# Engineering a nanobody against a YciI family protein

The target is a YciI family protein from Acidobacteriaceae: MSSSSPKRPDVPRNLKPYFLCLLKKGPRWNITEGNEDLMPKYLAWLRSETEARRILFAGPVTDRGDIIGIAVLAADTADEASAIADANPGIESGHFLAELHPCFLPALDGVKVEY

The starting nanobody, numbered sequentially along its chain: QVQLVESGGGLVQAGGSLRLSCAVSGRFFSRLDSGWFRQAPGKEREFVATIDPVDGSTLYADSVKGRFTISRDTAKNMVFLQMNSLKIEDTALYYCAVGIPWFDIRFVSKATFDYWGQGTQVTVSS

Predicted starting complex, target first:
């Protein structure tokens, strides 16, 4: 009979550090001017960051609450995560706000976004 | 894969009315933005109308406000465009479109629609 304590079999072994980005309504959310170019710029930016693997995946939250989207960022530090988020055209315009949370998730190396 | 089929186009005299219909395949229709666009010969495809899947709010191009009404029937997976007081300048190929509702109706553009029909022709004569 083994004398060692059992391992914790319910703990995932492939958790890695990431940042969860909650995209929220920003202070200028209700401003209508300039909106015709924002979505093309935002979607192009999102694709660029995803192809660079700085954003692993992202998508809208569609229930019309205060959280309007989520993303998972490949960043080691809060400063790196902020640099990715602050380059969002909607953050610059004030329409969006990013709320960043360090987290651990299963390894996301294999997640594929199709374009 | 979402497929869209428009119908209801045709020839109509100025001042007349038409109702366009769009059948949308797919189990997620109730969660998508729906819209109508149009393209006249030699021009770019332009926005006509959209309806938000969550609160049912609508937005119209200035050129059609008060004359056109977008609606949808989520039980039948249908989008409609009621076109009243038609003008010669409304002559165009009309497209139904659906897409991911990235944000609210104020952010809707051609870039936010993912799936498009083949179009139905509306021709308004004097």
């Amino acid at each position: 009979m083994s004398s060692s304590s059992p391992k914790r079999p319910d703990v995932p072994r492939n958790l890695k550090p990431y940042f969860l980005c909650l995209l929220k309504k920003g202070p200028r959310w209700n401003i209508t001017e300039g909106n015709e170019d924002l979505m093309p710029k935002y979607l192009a930016w999102l694709r660029s960051e995803t192809e660079a693997r700085r954003i692993l995946f992202a998508g809208p939250v569609t229930d019309r609450g205060d959280i309007i989207g989520i993303a998972v960022l490949a960043a080691d530090t809060a400063d790196e995560a902020s640099a990715i988020a602050d380059a969002n055209p909607g953050i610059e315009s004030g329409h969006f706000l990013a709320e960043l949370h360090p987290c651990f998730l299963p390894a996301l190396d294999g997640v594929k976004v199709e374009y | 894969q979402v497929q869209l089929v428009e119908s209801g186009g045709g020839l109509v005299q100025a001042g007349g009315s038409l109702r366009l219909s769009c059948a949308v395949s797919g189990r997620f229709f109730s969660r998508l933005d729906s819209g109508w666009f149009r393209q006249a010969p030699g021009k770019e495809r332009e926005f006509v109308a959209t309806i938000d899947p969550v609160d049912g709010s609508t937005l119209y191009a200035d050129s059609v406000k008060g004359r056109f009404t977008i609606s949808r029937d989520t039980a039948k997976n249908m989008v409609f465009l009621q076109m009243n007081s038609l003008k010669i300048e409304d002559t165009a190929l009309y497209y139904c479109a659906v897409g991911i509702p990235w944000f609210d109706i104020r952010f809707v553009s051609k870039a936010t629609f993912d799936y498009w029909g083949q179009g139905t022709q509306v021709t308004v004569s004097s």

All structures and binding changes here are computed rather than measured, and reflect a model's assessment of each variant's interface.

1. The variant with F28Y and D33N gives a gain in predicted affinity. Both positions lie in the binder's CDR1. Position 28 makes no steady contact with the target as either residue, and N33 gives up the faint contact that D33 had with target R64. These contacts do not explain the gain. Both substitutions are kept, and this variant becomes the current lead.

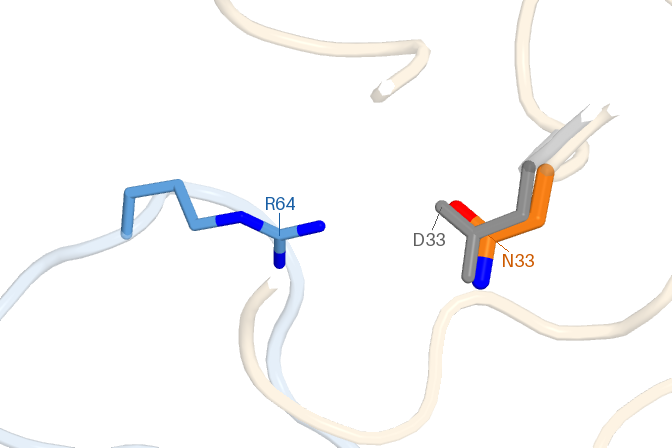
D33N near target R64, with the old side chain in gray, the new one in orange and the target in blue. Dashes in these pictures mark polar contacts in a single prediction; the description keeps to bonds found in a majority of the models.

2. Our model suggests that W102V with D104M severely hinders recognition of the target. In the current lead, W102 of CDR3 lies against target M39, Y42, L43, L46, G59 and P60, while D104 only grazes target W29 and R64. The variant cannot be placed on the target with confidence, so its contacts are unknown. Valine is probably too small to cover this largely hydrophobic patch, although D104M may contribute. Neither substitution is kept.

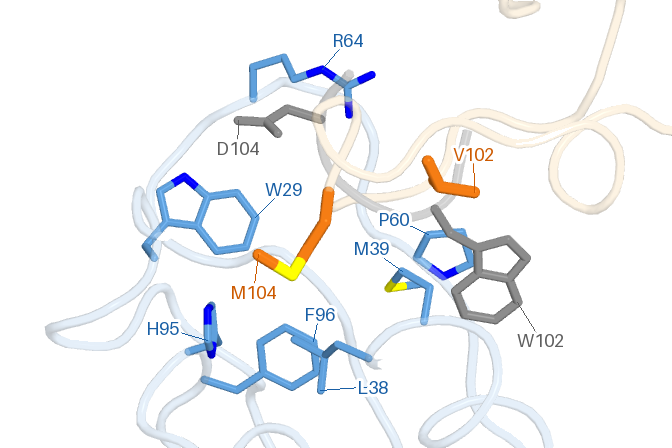
W102V and D104M, with target W29, L38, M39, P60, R64, H95 and F96.

3. The pair D52W and D114A is predicted to strengthen the interaction. D52 in CDR2 formed a salt bridge with target R64, whereas W52 makes no steady contact. Binder D55 takes over the salt bridge, binder V54 settles against target T62, and binder F103 loses its backbone hydrogen bond to R64. Position 114 in CDR3 stays clear of the target throughout. The new arrangement around R64 may be more favorable, but neither substitution can be credited alone. Both enter the current lead.

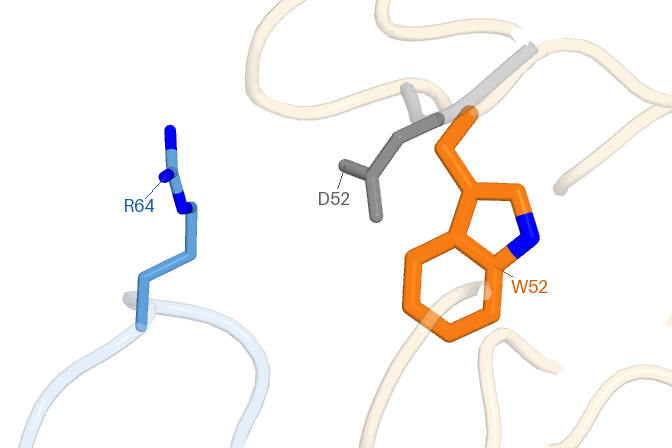
D52W, with target R64.

4. Think of R31N, W102N and F107Y together as a large downgrade to predicted binding. The small, polar N102 only brushes target M39, leaving the rest of the tryptophan's patch uncovered, and this is the likeliest cause. In CDR1, N31 loses a marginal contact with target T62. In CDR3, Y107 adds a hydrogen bond to the backbone of target W29 and reaches target T32, but leaves target H95 and F96. The current lead stands.

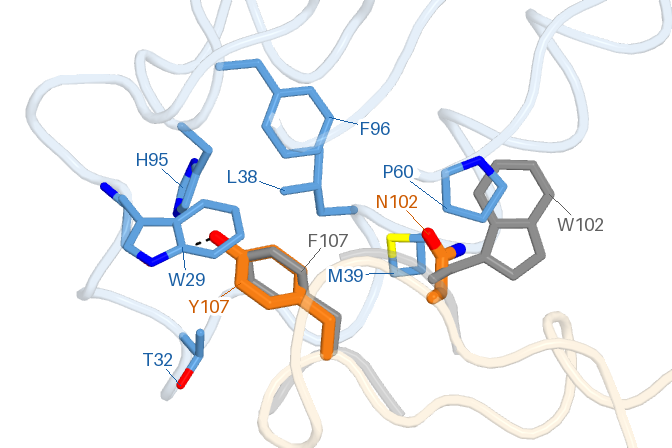
F107Y and W102N, with target W29, T32, L38, M39, P60, H95 and F96.

5. Combining Y28T, P53A and I105L produces a steep predicted regression from the current lead. None of the replaced residues touched the target steadily. The new L105 in CDR3 does, meeting target W29, M39, H95 and F96, the same residues that binder F107 contacts in the lead. Meanwhile, binder D55 loses its salt bridge and binder V54 leaves target T62. A rearrangement of the loops could explain this, perhaps because P53 no longer stiffens CDR2. All three are discarded.

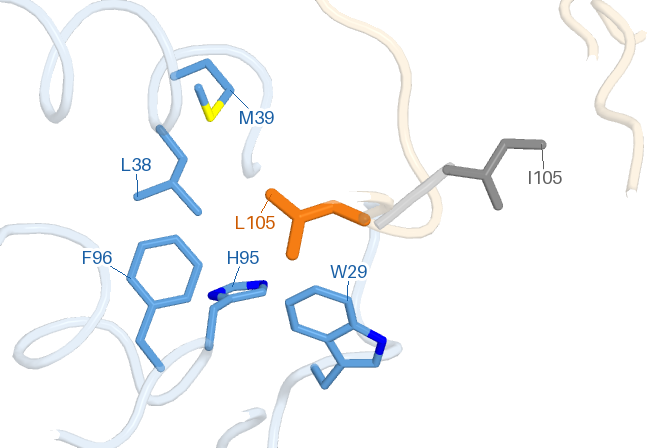
I105L, with the old binder laid onto the new pose and target W29, L38, M39, H95 and F96 drawn.

6. The variant with D104N, R106N and T112V, all in CDR3, shows a loss in predicted affinity. R106 donated a hydrogen bond to the backbone of target W29 and rested on target T32, but the shorter N106 scarcely reaches target N30 and T32. N104 now bonds to the W29 backbone, and V112 preserves the threonine's contact with target M39. Binder F107, however, slips off target W29 and F96, so poorer aromatic packing may underlie the loss. The current lead is retained.

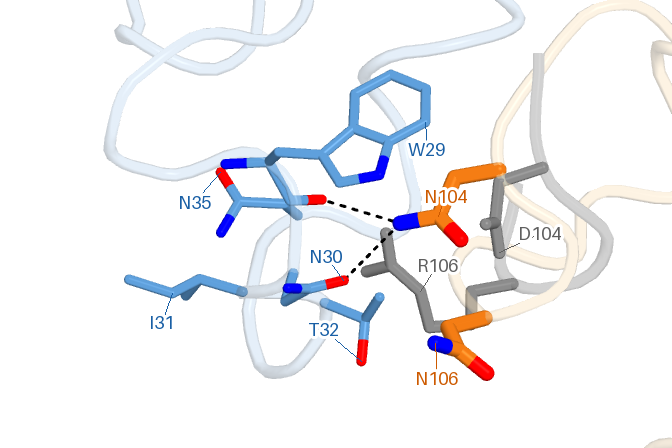
R106N and D104N, with target W29, N30, I31, T32 and N35.

7. The model suggests that F103I with S109E greatly hinders recognition. F103 in CDR3 occupies a hydrophobic pocket formed by target L23, W29, M39, Y42, P60, I68 and F96. Isoleucine is also hydrophobic, but it is smaller and branched, and it misses L23 and P60. E109 packs more closely than serine on target M39 and P40, and binder D104 gains a salt bridge to target R64. These additions plausibly fail to offset an underfilled pocket. The variant is dropped.

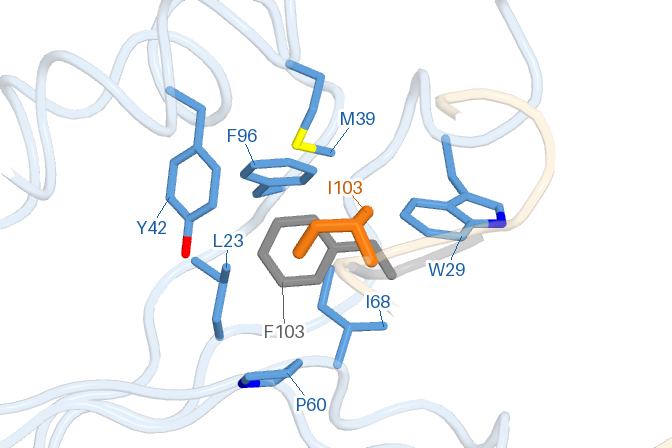
F103I, with target L23, W29, M39, Y42, P60, I68 and F96.

8. Together, W102F, F103Y and S109Y are predicted to weaken the interaction sharply. F102 retains only target L43 and P60 from the tryptophan's broad footprint. Y103 forms a hydrogen bond to target Y42 but loses target W29, and Y109 rests on target P40. Nearby, binder F107 withdraws from target H95 and F96. An aromatic ring alone may be insufficient at 102, though the three substitutions cannot be separated. The current lead is unchanged.

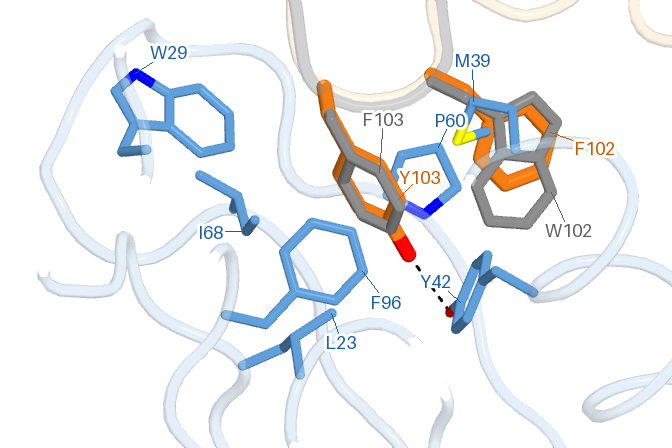
F103Y and W102F, with target L23, W29, M39, Y42, P60, I68 and F96.

9. D55P with F103L amounts to a major downgrade in modelled binding. Proline has no charge to offer target R64, and position 55 loses both its salt bridge and its packing there. L103 still touches target M39, Y42, I68 and F96, but not L23, W29 or P60. Like isoleucine, leucine appears to be a poor substitute for the flat ring. Either change could account for the result, and neither is kept.

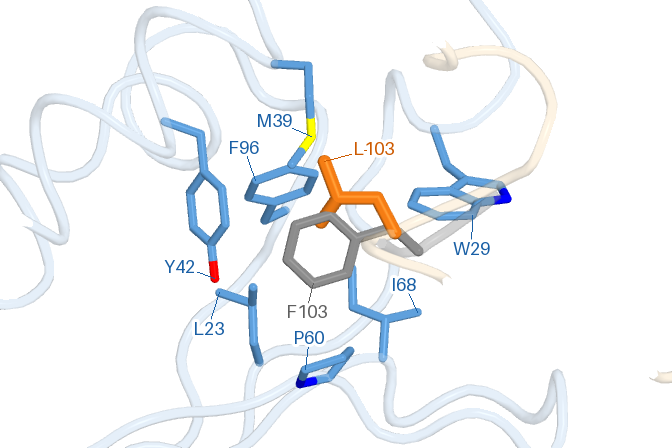
F103L, with target L23, W29, M39, Y42, P60, I68 and F96.

10. The variant with R31L and D104Q marks a large predicted regression. L31 loses the arginine's slight contact with target T62. Where D104 lay against target W29, the longer, neutral Q104 only skims W29 and target R64. Binder R106 also loses its hydrogen bond to the W29 backbone. These changes look modest for so large a drop, and the aspartate may help shape CDR3 in a way the contacts do not show. The current lead remains.

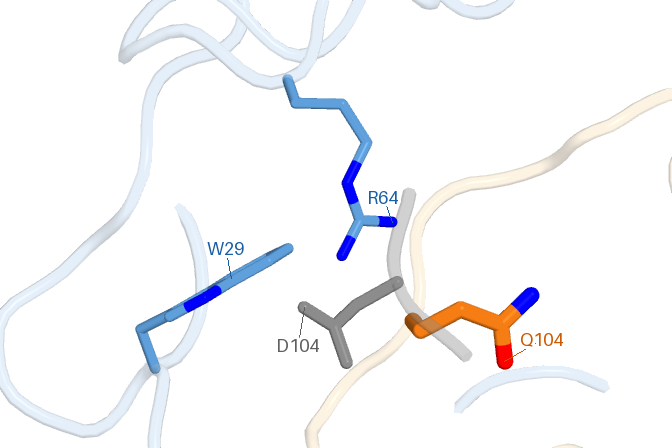
D104Q, with target W29 and R64.

11. Introducing I100P, F107Y and S109N into CDR3 yields a gain in predicted affinity. Y107 trades target H95 for T32 and forms a hydrogen bond to the backbone of target W29, while binder R106 switches from that backbone to target N30. N109 bonds to the backbone of target E36 and packs on target P40, which serine hardly touched. P100 has less contact with target P60 than isoleucine did, but may restrain the loop. All three enter the current lead. The presence of F107Y here makes it an unlikely cause of the loss in variant 4.

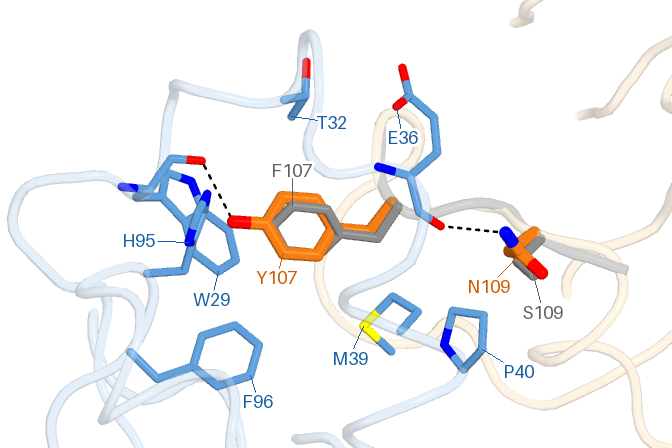
F107Y and S109N, with target W29, T32, E36, M39, P40, H95 and F96.

12. Our model suggests that D55T, F103Y and Y107F together hinder recognition. T55 touches target R64 but cannot form a salt bridge. F107 loses the tyrosine's hydrogen bond and its contacts with target T32 and F96. Y103 keeps all the pocket contacts and adds a hydrogen bond to target Y42, yet burying a hydroxyl costs it favorable interactions with water, so this need not be a net benefit. The cause remains ambiguous, and the variant is set aside.

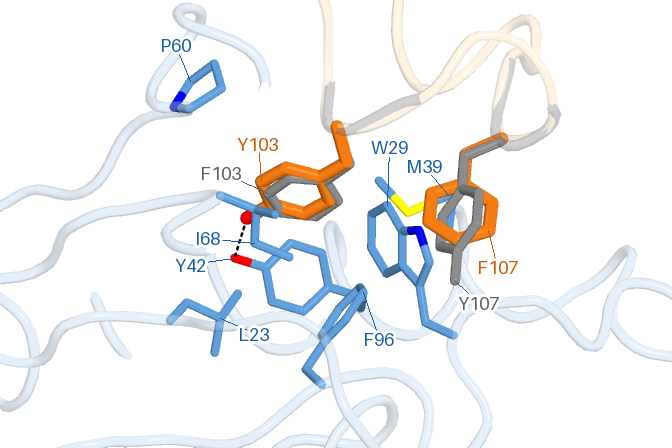
F103Y and Y107F, with target L23, W29, M39, Y42, P60, I68 and F96.

13. Reverting two positions with Y107F and N109S leaves the predicted interaction essentially unchanged. The hydrogen bonds to the backbones of target W29 and E36 both disappear, as does some packing, while binder V54 regains target T62. Only I100P now remains from variant 11, which suggests that the proline supplied much of that gain, perhaps through loop shape. The result also points to D55T or F103Y as the problem in variant 12. The current lead keeps Y107 and N109.

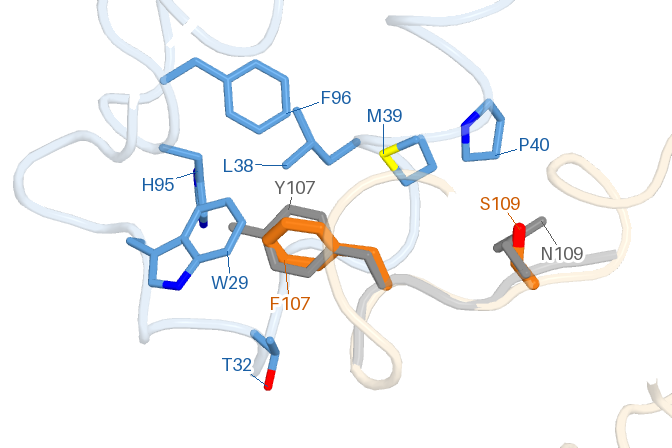
Y107F and N109S, with target W29, T32, L38, M39, P40, H95 and F96.

14. Think of V54K with F103I as a severe downgrade to predicted binding. V54 in CDR2 rested against target R64, whereas K54 makes no steady contact, possibly because the two positive charges repel. I103 loses target L23, Y42 and P60, and binder Y107 loses target F96. This echoes variant 7 and strengthens the case for a ring at 103, although the lysine may share responsibility. Neither substitution is carried forward.

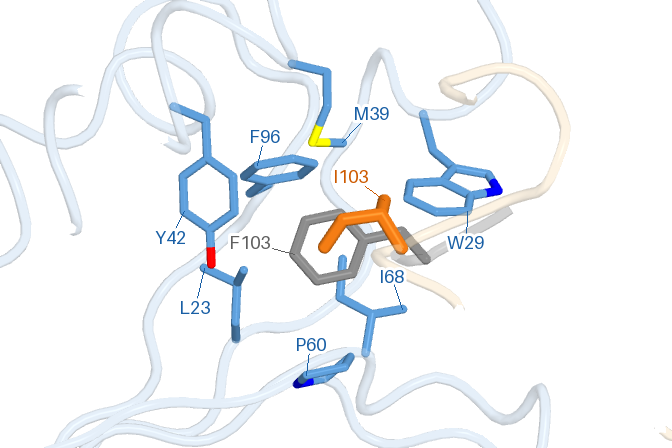
F103I, with target L23, W29, M39, Y42, P60, I68 and F96.

15. D55L with Y107L gives a predicted regression from the current lead. L55 packs against target R64 without pairing with its charge. L107 keeps target W29 and M39 but loses the backbone hydrogen bond, along with target T32 and F96. F107 made the same reduced contacts in variant 13 at no apparent cost, so the missing salt bridge is a reasonable suspect. Binder F103 also loses target W29, which may add to the effect. The current lead stands.

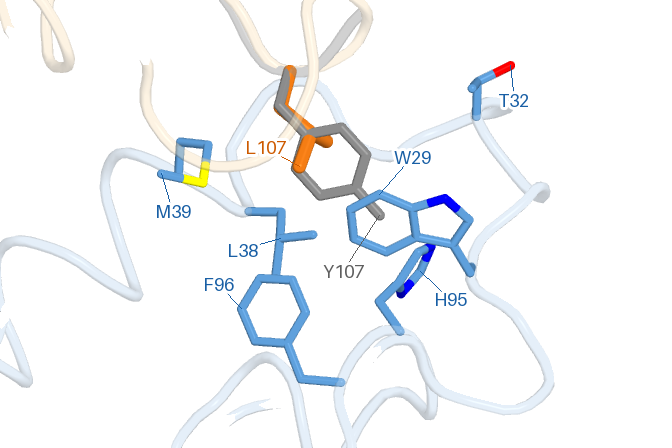
Y107L, with target W29, T32, L38, M39, H95 and F96.

16. The variant with P101F and D104I shows a large loss in predicted affinity. P101 in CDR3 sat against target T62, but the bulky F101 makes only glancing contact with target P60, V61 and T62. I104 touches target L38 instead of W29. The whole binder shifts, with W102 leaving target G59, and R106 and Y107 losing their hydrogen bonds. The proline and aspartate may help position the aromatic pair between them, and both stay in the current lead.

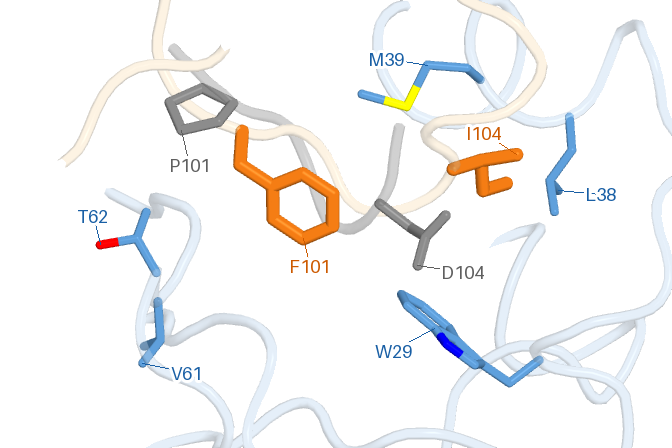
P101F and D104I, with target W29, L38, M39, V61 and T62.

17. Together, V54A, D55A and A111E are predicted to weaken the interaction. The two short alanines in CDR2 make no steady contact, so target R64 loses both the valine's packing and the aspartate's salt bridge. E111 in CDR3 touches target P40 as alanine did, while binder T112 loses target L43. Releasing R64 is the most plausible cause, consistent with the other substitutions at 55. The variant is not kept.

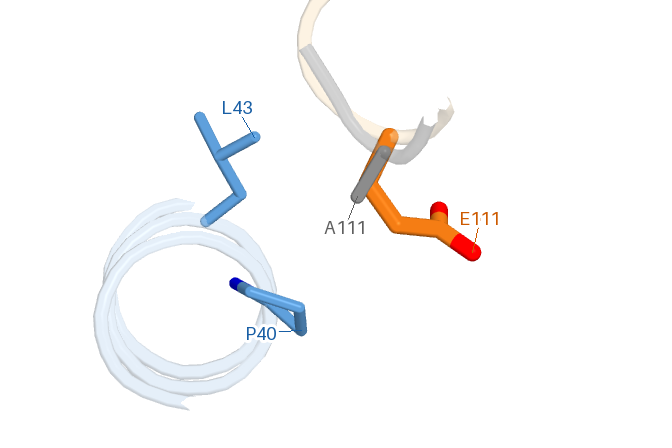
A111E, with target P40 and L43.

The best design is variant 11, which carries F28Y, D33N, D52W, I100P, F107Y, S109N and D114A. Its interface is modelled with confidence, and its predicted binding is far better than that of the starting nanobody.

Its sequence is: QVQLVESGGGLVQAGGSLRLSCAVSGRYFSRLNSGWFRQAPGKEREFVATIWPVDGSTLYADSVKGRFTISRDTAKNMVFLQMNSLKIEDTALYYCAVGPPWFDIRYVNKATFAYWGQGTQVTVSS

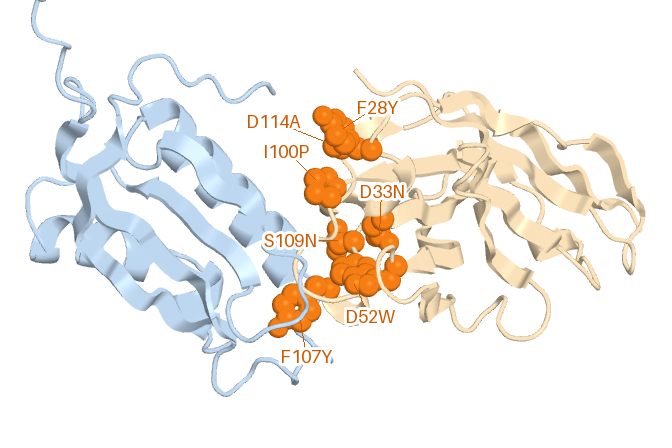
The final complex, with the target in pale blue, the binder in pale orange and the side chains that differ from the start as orange spheres.

Against this target, the predictions favor two large aromatic side chains in CDR3. Tryptophan at binder position 102 covers the surface around target M39, Y42, L43 and P60, and phenylalanine at 103 fills the pocket lined by target L23, W29, I68 and F96. Every variant replacing either one fares worse, although each also carries other substitutions. Proline at 100 appears helpful, and the predictions favor retaining P101, D104 and R106 around the aromatic pair.

At the edges, the predictions favor an acidic CDR2 residue paired with target R64, supplied here by D55 with V54 packed alongside. Binder position 107 accepts phenylalanine or tyrosine against target W29 and M39, and the hydrogen bonds from Y107 and N109 appear dispensable. The changes to avoid are smaller or more polar side chains at 102 and 103, loss of the charge partner for target R64, and substitutions likely to reshape the loops. In these models, an added peripheral contact or hydrogen bond does not make up for a poorly filled hydrophobic core.